# Side-chain changes in a nanobody designed against a GIY-YIG protein

The target was a GIY-YIG domain-containing protein from Micrococcales.

Target sequence: MPFVYILRCADGSFYTGSTARDIEQRVWEHNHDDRGAAYTRRRRPVTLAWGAFDESIERVFAWEKQIQGWSRAKKMALIDGRMSELPGLSRSTGATSRREPHAP

Starting nanobody, numbered sequentially along its chain: QVQLVQSGGGLVQAGGSLRLSCAASVRVSINTTIGWYRQAPGKQRELVADINGFRLAHYADSGKGRFTISRDNAKNTVYLQMNRLKPEDTAVYYCHAYDSSGGGEEAWGQGTQVTVSS

Co-folded model of the target and the binder:
């Protein structure tokens, strides 16, 4: 089942990624395996802060790309369930927001 | 079972705009994805756009850059704003909903005609 996810790292930073494999296995890889990511390997343990899934890898990939463009404040709103604040935090800025690292 | 009630649509000149609405009969879960497909005469039904409960959207290429999908979870309603309409956008537009967590349940709206004249 394809998943898009945000991990909370030990230093409080966020990591955004997606996987076509089981999300529990992917989180385990981030914590224990060299096949995770350099960013999360240096900041273990990591925990699943947020996720969504779909049978369509194309939808999950589109969702990941949207989240990767989001500021930390917007990712925090998503994680905390504060969906009403998202329009005020996001859309129309031309300036580059600071971003958390994400999967390729 | 979720019923989807569509509104909007109609006749518009090329270059014009329309907004389609799709209201769900009951509150849907955050895992429910709602969107539109369209079907022109003699063609297969094709995805236009959809959006999940986290307001994460997915767009087919045909309307990308011209169409915007949005979702009001409090009203159980999804909106498709269609700008810079072209004659090739003429089709019956069907709202569609499915729940990725619920084992494949899906619903379709009744359809609404969009006609774009040149």
């Amino acid at each position: 089942m394809p998943f898009v996810y945000i991990l909370r790292c030990a230093d409080g930073s966020f990591y955004t990624g997606s996987t076509a494999r089981d999300i529990e296995q992917r989180v385990w890889e981030h914590n224990h395996d060299d096949r995770g990511a350099a960013y999360t390997r240096r900041r273990r343990p990591v925990t699943l802060a947020w996720g969504a899934f779909d049978e369509s890898i194309e939808r999950v990939f589109a969702w990941e790309k949207q989240i990767q463009g989001w500021s930390r404040a917007k990712k925090m709103a998503l994680i905390d369930g504060r969906m009403s604040e998202l329009p005020g935090l996001s859309r129309s800025t031309g300036a580059t927001s600071r971003r958390e690292p994400h999967a390729p | 079972q979720v019923q989807l009630v569509q509104s909007g649509g109609g006749l518009v000149q090329a270059g014009g705009s329309l907004r389609l609405s799709c209201a769900a009969s009951v509150r849907v879960s955050i895992n429910t994805t709602i969107g539109w497909y369209r079907q022109a005469p003699g063609k297969q039904r094709e995805l236009v756009a959809d959006i999940n409960g986290f307001r994460l959207a997915h767009y087919a290429d045909s309307g990308k850059g011209r169409f915007t999908i949005s979702r009001d979870n409090a009203k159980n309603t999804v909106y498709l704003q269609m700008n810079r309409l072209k004659p090739e956008d003429t089709a019956v537009y069907y709202c569609h909903a499915y729940d990725s967590s619920g084992g494949g349940e899906e619903a379709w709206g009744q359809g609404t005609q969009v006609t774009v004249s040149s």

All structures were computed, and every binding outcome was a prediction drawn from them rather than a measurement.

## CDR2 and the CDR3 loop

In the first round, the N52I+R55G variant showed greatly reduced predicted binding relative to the starting design, which remained the current lead. In CDR2, binder N52 had rested against target W63, while binder R55 had donated a hydrogen bond to the backbone of target M83. The variant could not be placed reliably on the target, and neither change could be blamed individually.

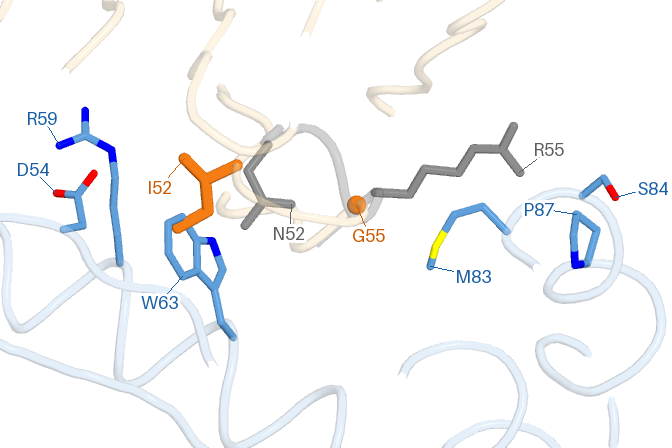
N52I+R55G laid onto the earlier pose near target W63 and M83, with old side chains in gray, new ones in orange and target residues in blue. Dashes in these pictures mark polar contacts in a single prediction; some don't hold up in repeat predictions, and the text doesn't count them.

With L56Y+S101F, the binder was modelled to grip the target far worse, again without a dependable pose. Binder L56 had nestled among target W50, W63, Q66, I67 and W70, its backbone hydrogen-bonded to W63, and binder S101 in CDR3 had lain against target F53. Either new ring may have been too bulky.

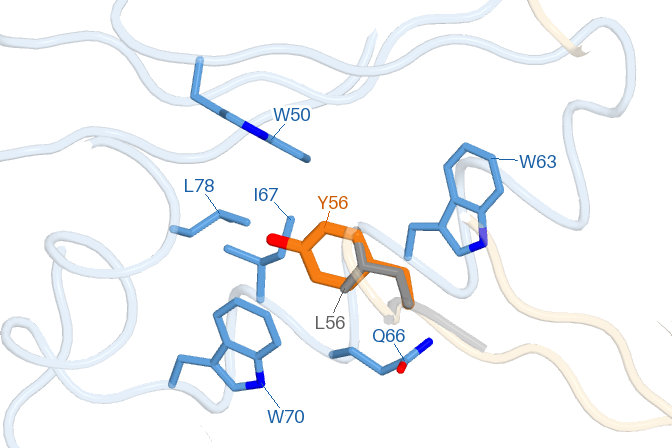
L56Y laid onto the earlier pose among target W50, W63, Q66, I67 and W70.

Predicted affinity increased following G103R, and this variant became the current lead. Neither glycine nor arginine at this CDR3 position made lasting contact with the target, so the contacts did not explain the gain.

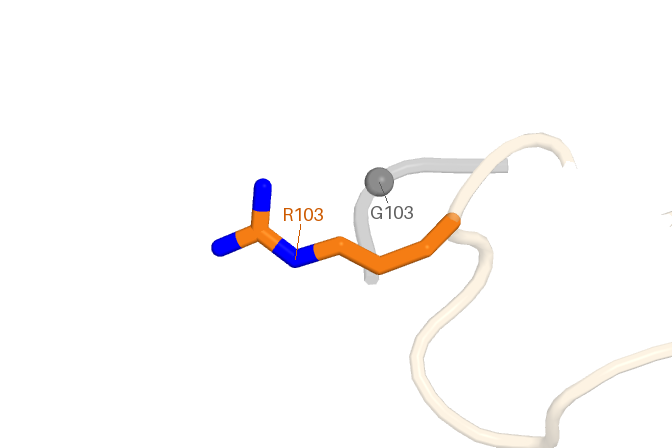
G103R, with no target residue near enough to be drawn.

The L56W variant showed a steep fall in predicted binding and yielded no credible complex. This round isolated binder position 56, where leucine had fitted against target W63, Q66, I67 and W70. Tryptophan is hydrophobic too, but much larger and more rigid. Together with the earlier tyrosine variant, it suggested a pocket with room for a branched aliphatic side chain and little more.

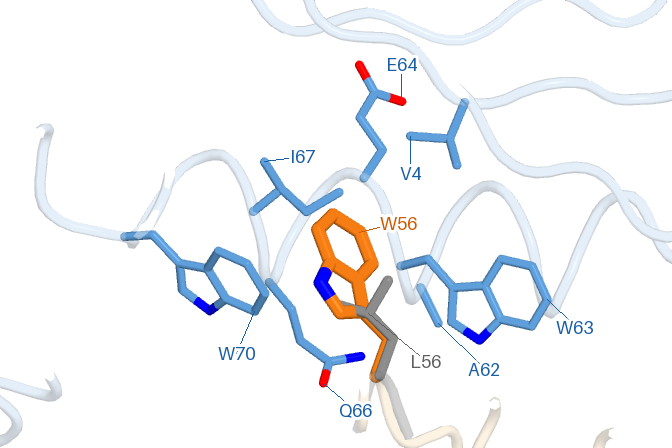
L56W laid onto the earlier pose beside target W63, Q66, I67 and W70.

With A57T, the binder was predicted to hold the target better, and the change joined G103R in the current lead. Binder A57 had hydrogen-bonded to target Q66 through its backbone alone. Threonine kept that bond and added another through its hydroxyl, a plausible source of the gain, since a glutamine amide can both donate and accept. Elsewhere, binder I30 came to rest on target M83, while binder S101 eased away from target F53.

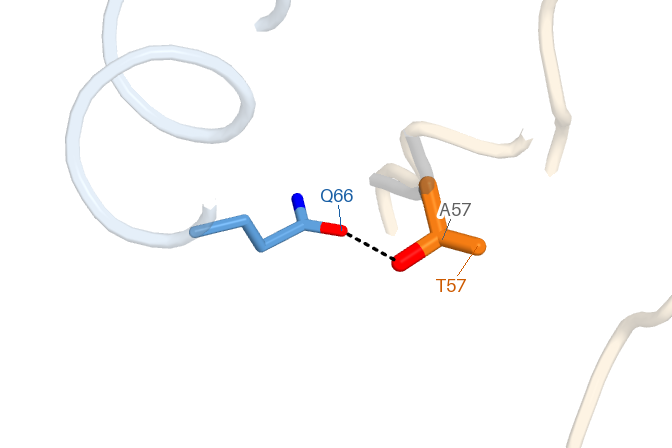
A57T beside target Q66.

Computed affinity was essentially maintained following G102N, which was not adopted. Neither residue at this CDR3 position engaged the target consistently. Contacts of binder I30 with target M83 and binder Y98 with target D54 loosened, apparently at little cost.

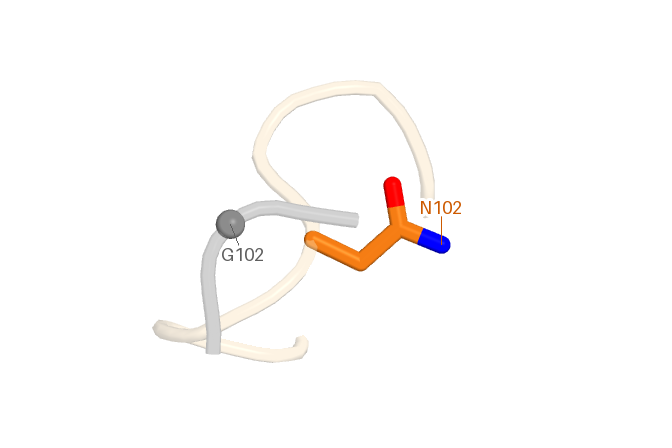
G102N, with no target residue within drawing range.

## Around target D54 and R59

The D50G+Y98D variant showed much weaker predicted binding, and its position on the target was uncertain. Binder D50 in CDR2 had formed a salt bridge with target R59, and binder Y98 in CDR3 had lain against and hydrogen-bonded to both target D54 and R59. The changes removed two partners of that arginine at once and may have put a carboxylate near the like-charged target D54. This round could not separate those effects.

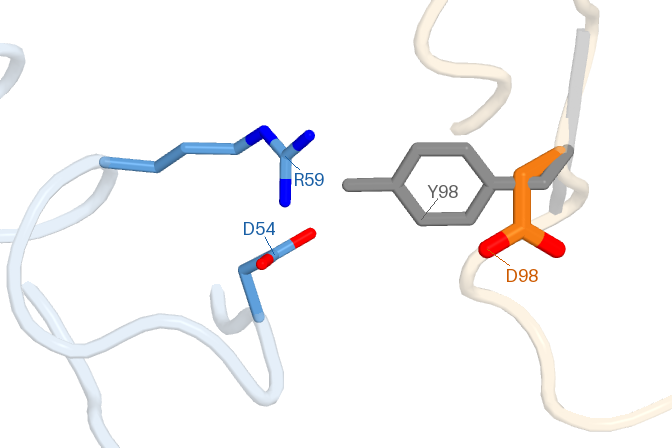
Y98D laid onto the earlier pose near target D54 and R59.

With Y98F+S101T, the modelled grip was worse than that of the current lead. Phenylalanine at binder position 98 still leaned on target R59 but, lacking a hydroxyl, lost the hydrogen bonds to target D54 and R59. Binder T101 met target F53 more fully than serine had, while the pose shifted and binder I30 left target M83. The missing hydrogen bonds offered a reasonable explanation, although S101T could have contributed.

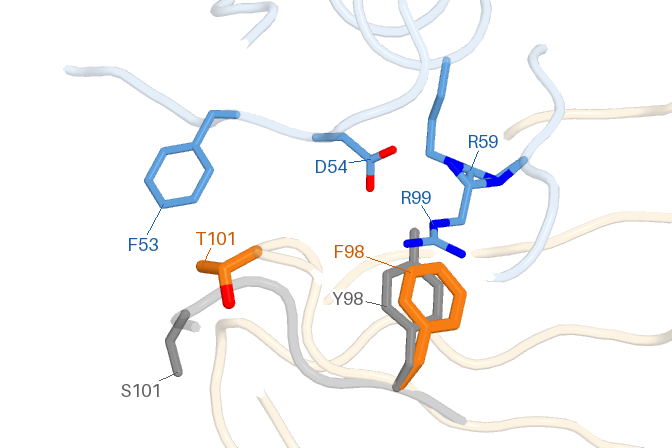
Y98F+S101T near target F53, D54 and R59, with the old binder laid onto the new pose.

## The hydrophobic patch and neighbouring loops

Following F54Y, predicted affinity stayed about the same, and the current lead was kept. Tyrosine at this CDR2 position sat against target W50, L78 and M83 just as phenylalanine had, although binder R55 lost touch with target P87. The patch appeared to accommodate the hydroxyl without rewarding it.

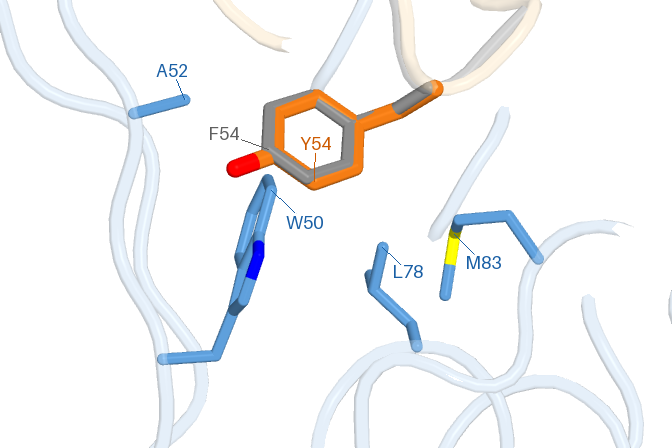
F54Y against target W50, A52, L78 and M83.

The I30L+Y98W variant showed reduced binding in the prediction. In CDR1, binder I30 had lain on target M83, whereas leucine only grazed target G81 and E85. Tryptophan at binder position 98 merely brushed target D54 and reproduced neither of tyrosine's hydrogen bonds. Binder F54 also lost contact with target M83. The cause could not be assigned to one change, but the result again suggested that an aromatic ring alone was insufficient at position 98.

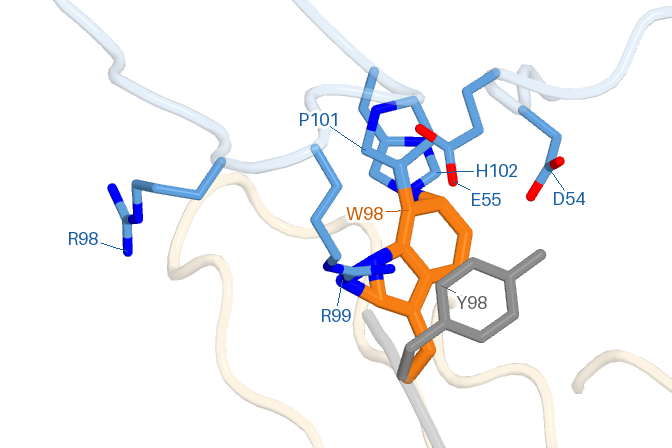
Y98W near target D54 and E55, with the old binder laid onto the new pose.

With N52G+S100Q, the binder was expected to hold the target far less well, and no trustworthy pose emerged. Binder N52 had been in contact with target W63, and binder S100 with target F53. Glycine removed one side chain while glutamine lengthened the other. Both variants lacking N52 had now lost their pose, pointing to a role for the asparagine, though each carried a second change.

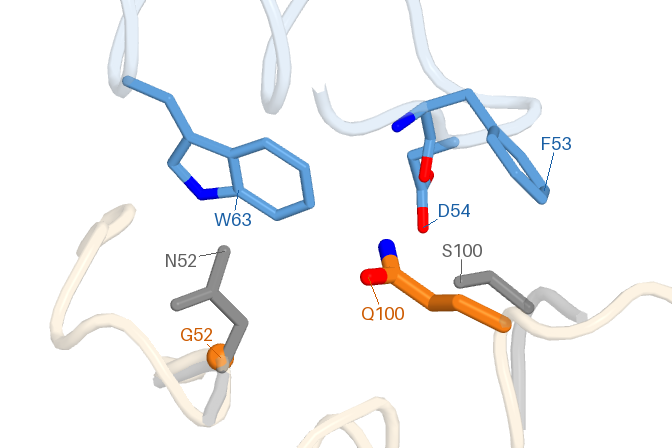
N52G+S100Q laid onto the earlier pose near target F53, D54 and W63.

Predicted affinity rose following T33I+R55G, and both changes were carried into the current lead. Binder T33 in CDR1 had scarcely reached target W63, whereas isoleucine lay against target D54, R59 and W63. Its larger nonpolar surface plausibly suited the indole and the aliphatic stem of the arginine. Binder G55 gave up the contacts of R55 with target M83 and P87 and only skimmed target Q66. Meanwhile, binder L56 regained target W50 and binder S101 regained target F53, while binder Y98 lay less closely against target D54.

Neither change was tested alone, so the credit could not be divided. The tolerance of R55G here did, however, make N52I the likelier source of the first round's loss.

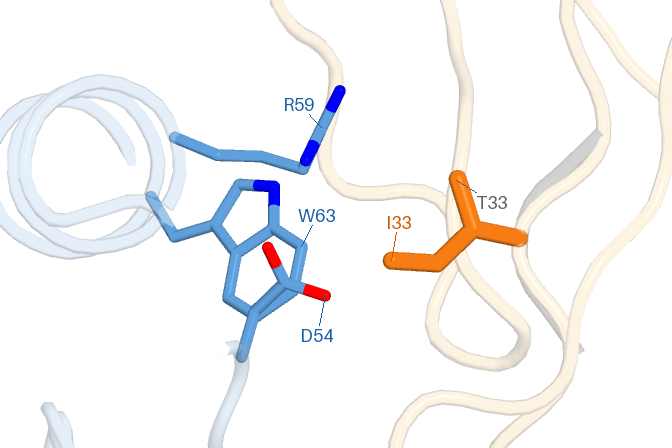
T33I against target D54, R59 and W63.

## CDR2 against target R59 and the M83 region

The D50I variant showed sharply reduced predicted binding and could not be positioned with confidence. Isoleucine offered no charge to replace the salt bridge between binder D50 and target R59. As the glycine-containing variant had fared similarly, the carboxylate appeared to be an anchor that hydrophobic bulk could not replace.

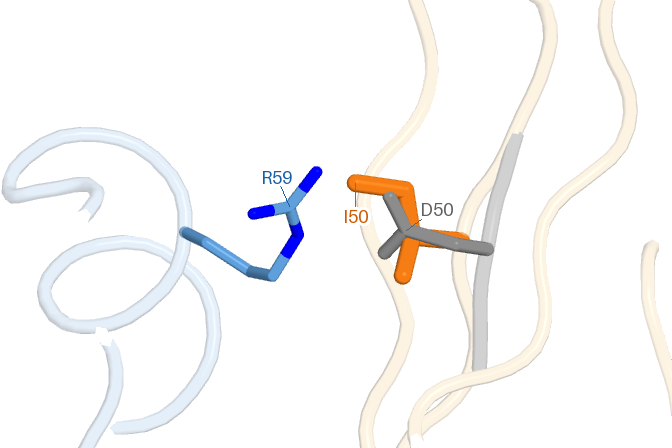
D50I laid onto the earlier pose beside target R59.

With G55L, the binder was modelled to grip the target about as well as the current lead, which retained its glycine. Binder L55 reached target P87, where glycine had only skimmed target Q66. The added contact brought no evident benefit, suggesting a permissive position.

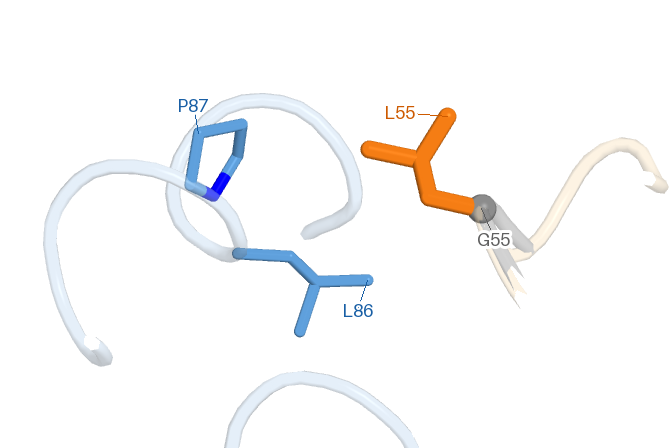
G55L near target L86 and P87.

Computed affinity decreased following F54Y+Y98D. Binder Y54 kept target W50, L78 and M83 but not A52, while binder D98 made no lasting contact, forfeiting the hydrogen bonds to target D54 and R59. Binder S100 gained a backbone hydrogen bond with target E55, but binder I33 and S101 slipped from target D54 and F53, respectively. Since F54Y alone had been neutral in an earlier lead, Y98D was the more probable cause. A pose survived here, which also implicated D50G in the larger loss seen with D50G+Y98D.

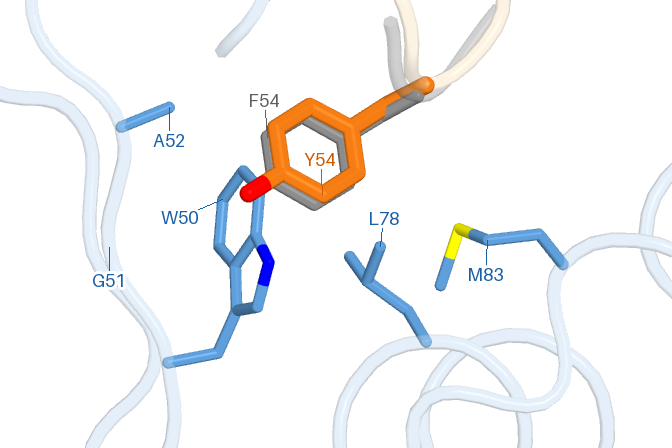
F54Y near target W50, A52, L78 and M83.

The F54S variant showed reduced predicted binding and was set aside. Binder F54 had covered target W50, A52, L78 and M83, whereas serine made only glancing contact with target W50, L78, M83 and L86. Binder I33 also lost target D54. With tyrosine tolerated and serine penalised, this patch appeared to need a large nonpolar face.

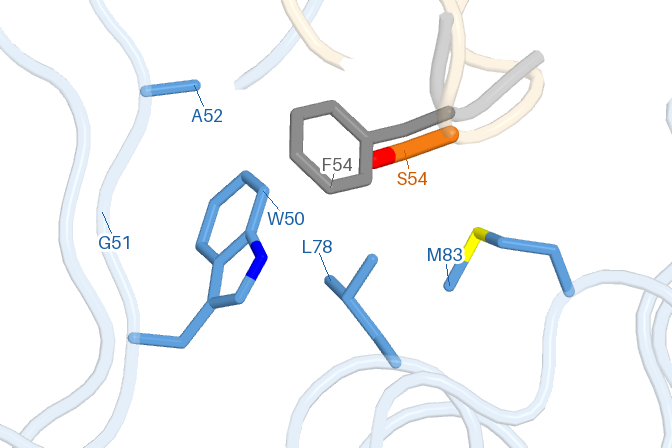
F54S near target W50, A52, L78 and M83.

## The interface as a whole

The best design combined T33I, R55G, A57T and G103R. It was predicted to bind far better than the starting nanobody, with a confidently modelled interface.

Final sequence: QVQLVQSGGGLVQAGGSLRLSCAASVRVSINTIIGWYRQAPGKQRELVADINGFGLTHYADSGKGRFTISRDNAKNTVYLQMNRLKPEDTAVYYCHAYDSSGRGEEAWGQGTQVTVSS

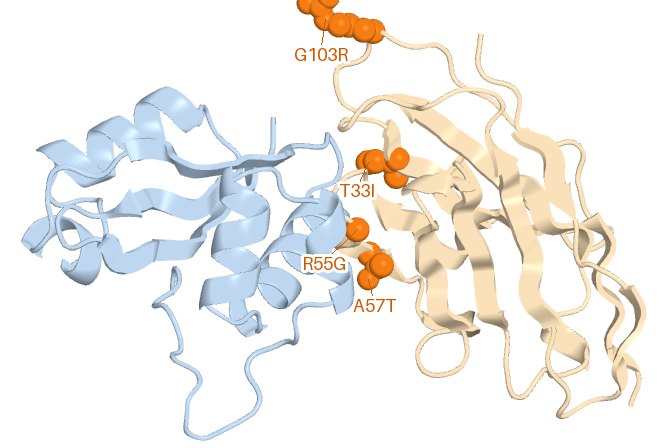
The final complex, with the target in pale blue, the binder in pale orange and side chains that differ from the start as orange spheres.

The predictions favored an interface carried mainly by CDR2. On the hydrophobic side, they called for an aromatic ring at binder position 54, over target W50, A52, L78 and M83, and leucine at binder position 56, among target W50, W63, Q66, I67 and W70. On the polar side, they favored binder D50 paired with target R59, binder Y98 hydrogen-bonded to target D54 and R59, and binder T57 bonded to target Q66.

Support for other positions came only from paired changes: binder I33 against target D54, R59 and W63, binder N52 on target W63, and the small binder serines 100 and 101 beside target F53, with S100 also hydrogen-bonding to target F53 and D54. Binder H58 lay on target R59 and A62 but was never varied. Binder positions 55 and 102 appeared tolerant, and arginine at 103 was favored without a visible contact.

The predictions argued against removing the charge at binder position 50, shrinking the ring at 54 to a small polar group, forcing a large aromatic into 56, or giving up the hydrogen-bonding tyrosine at 98.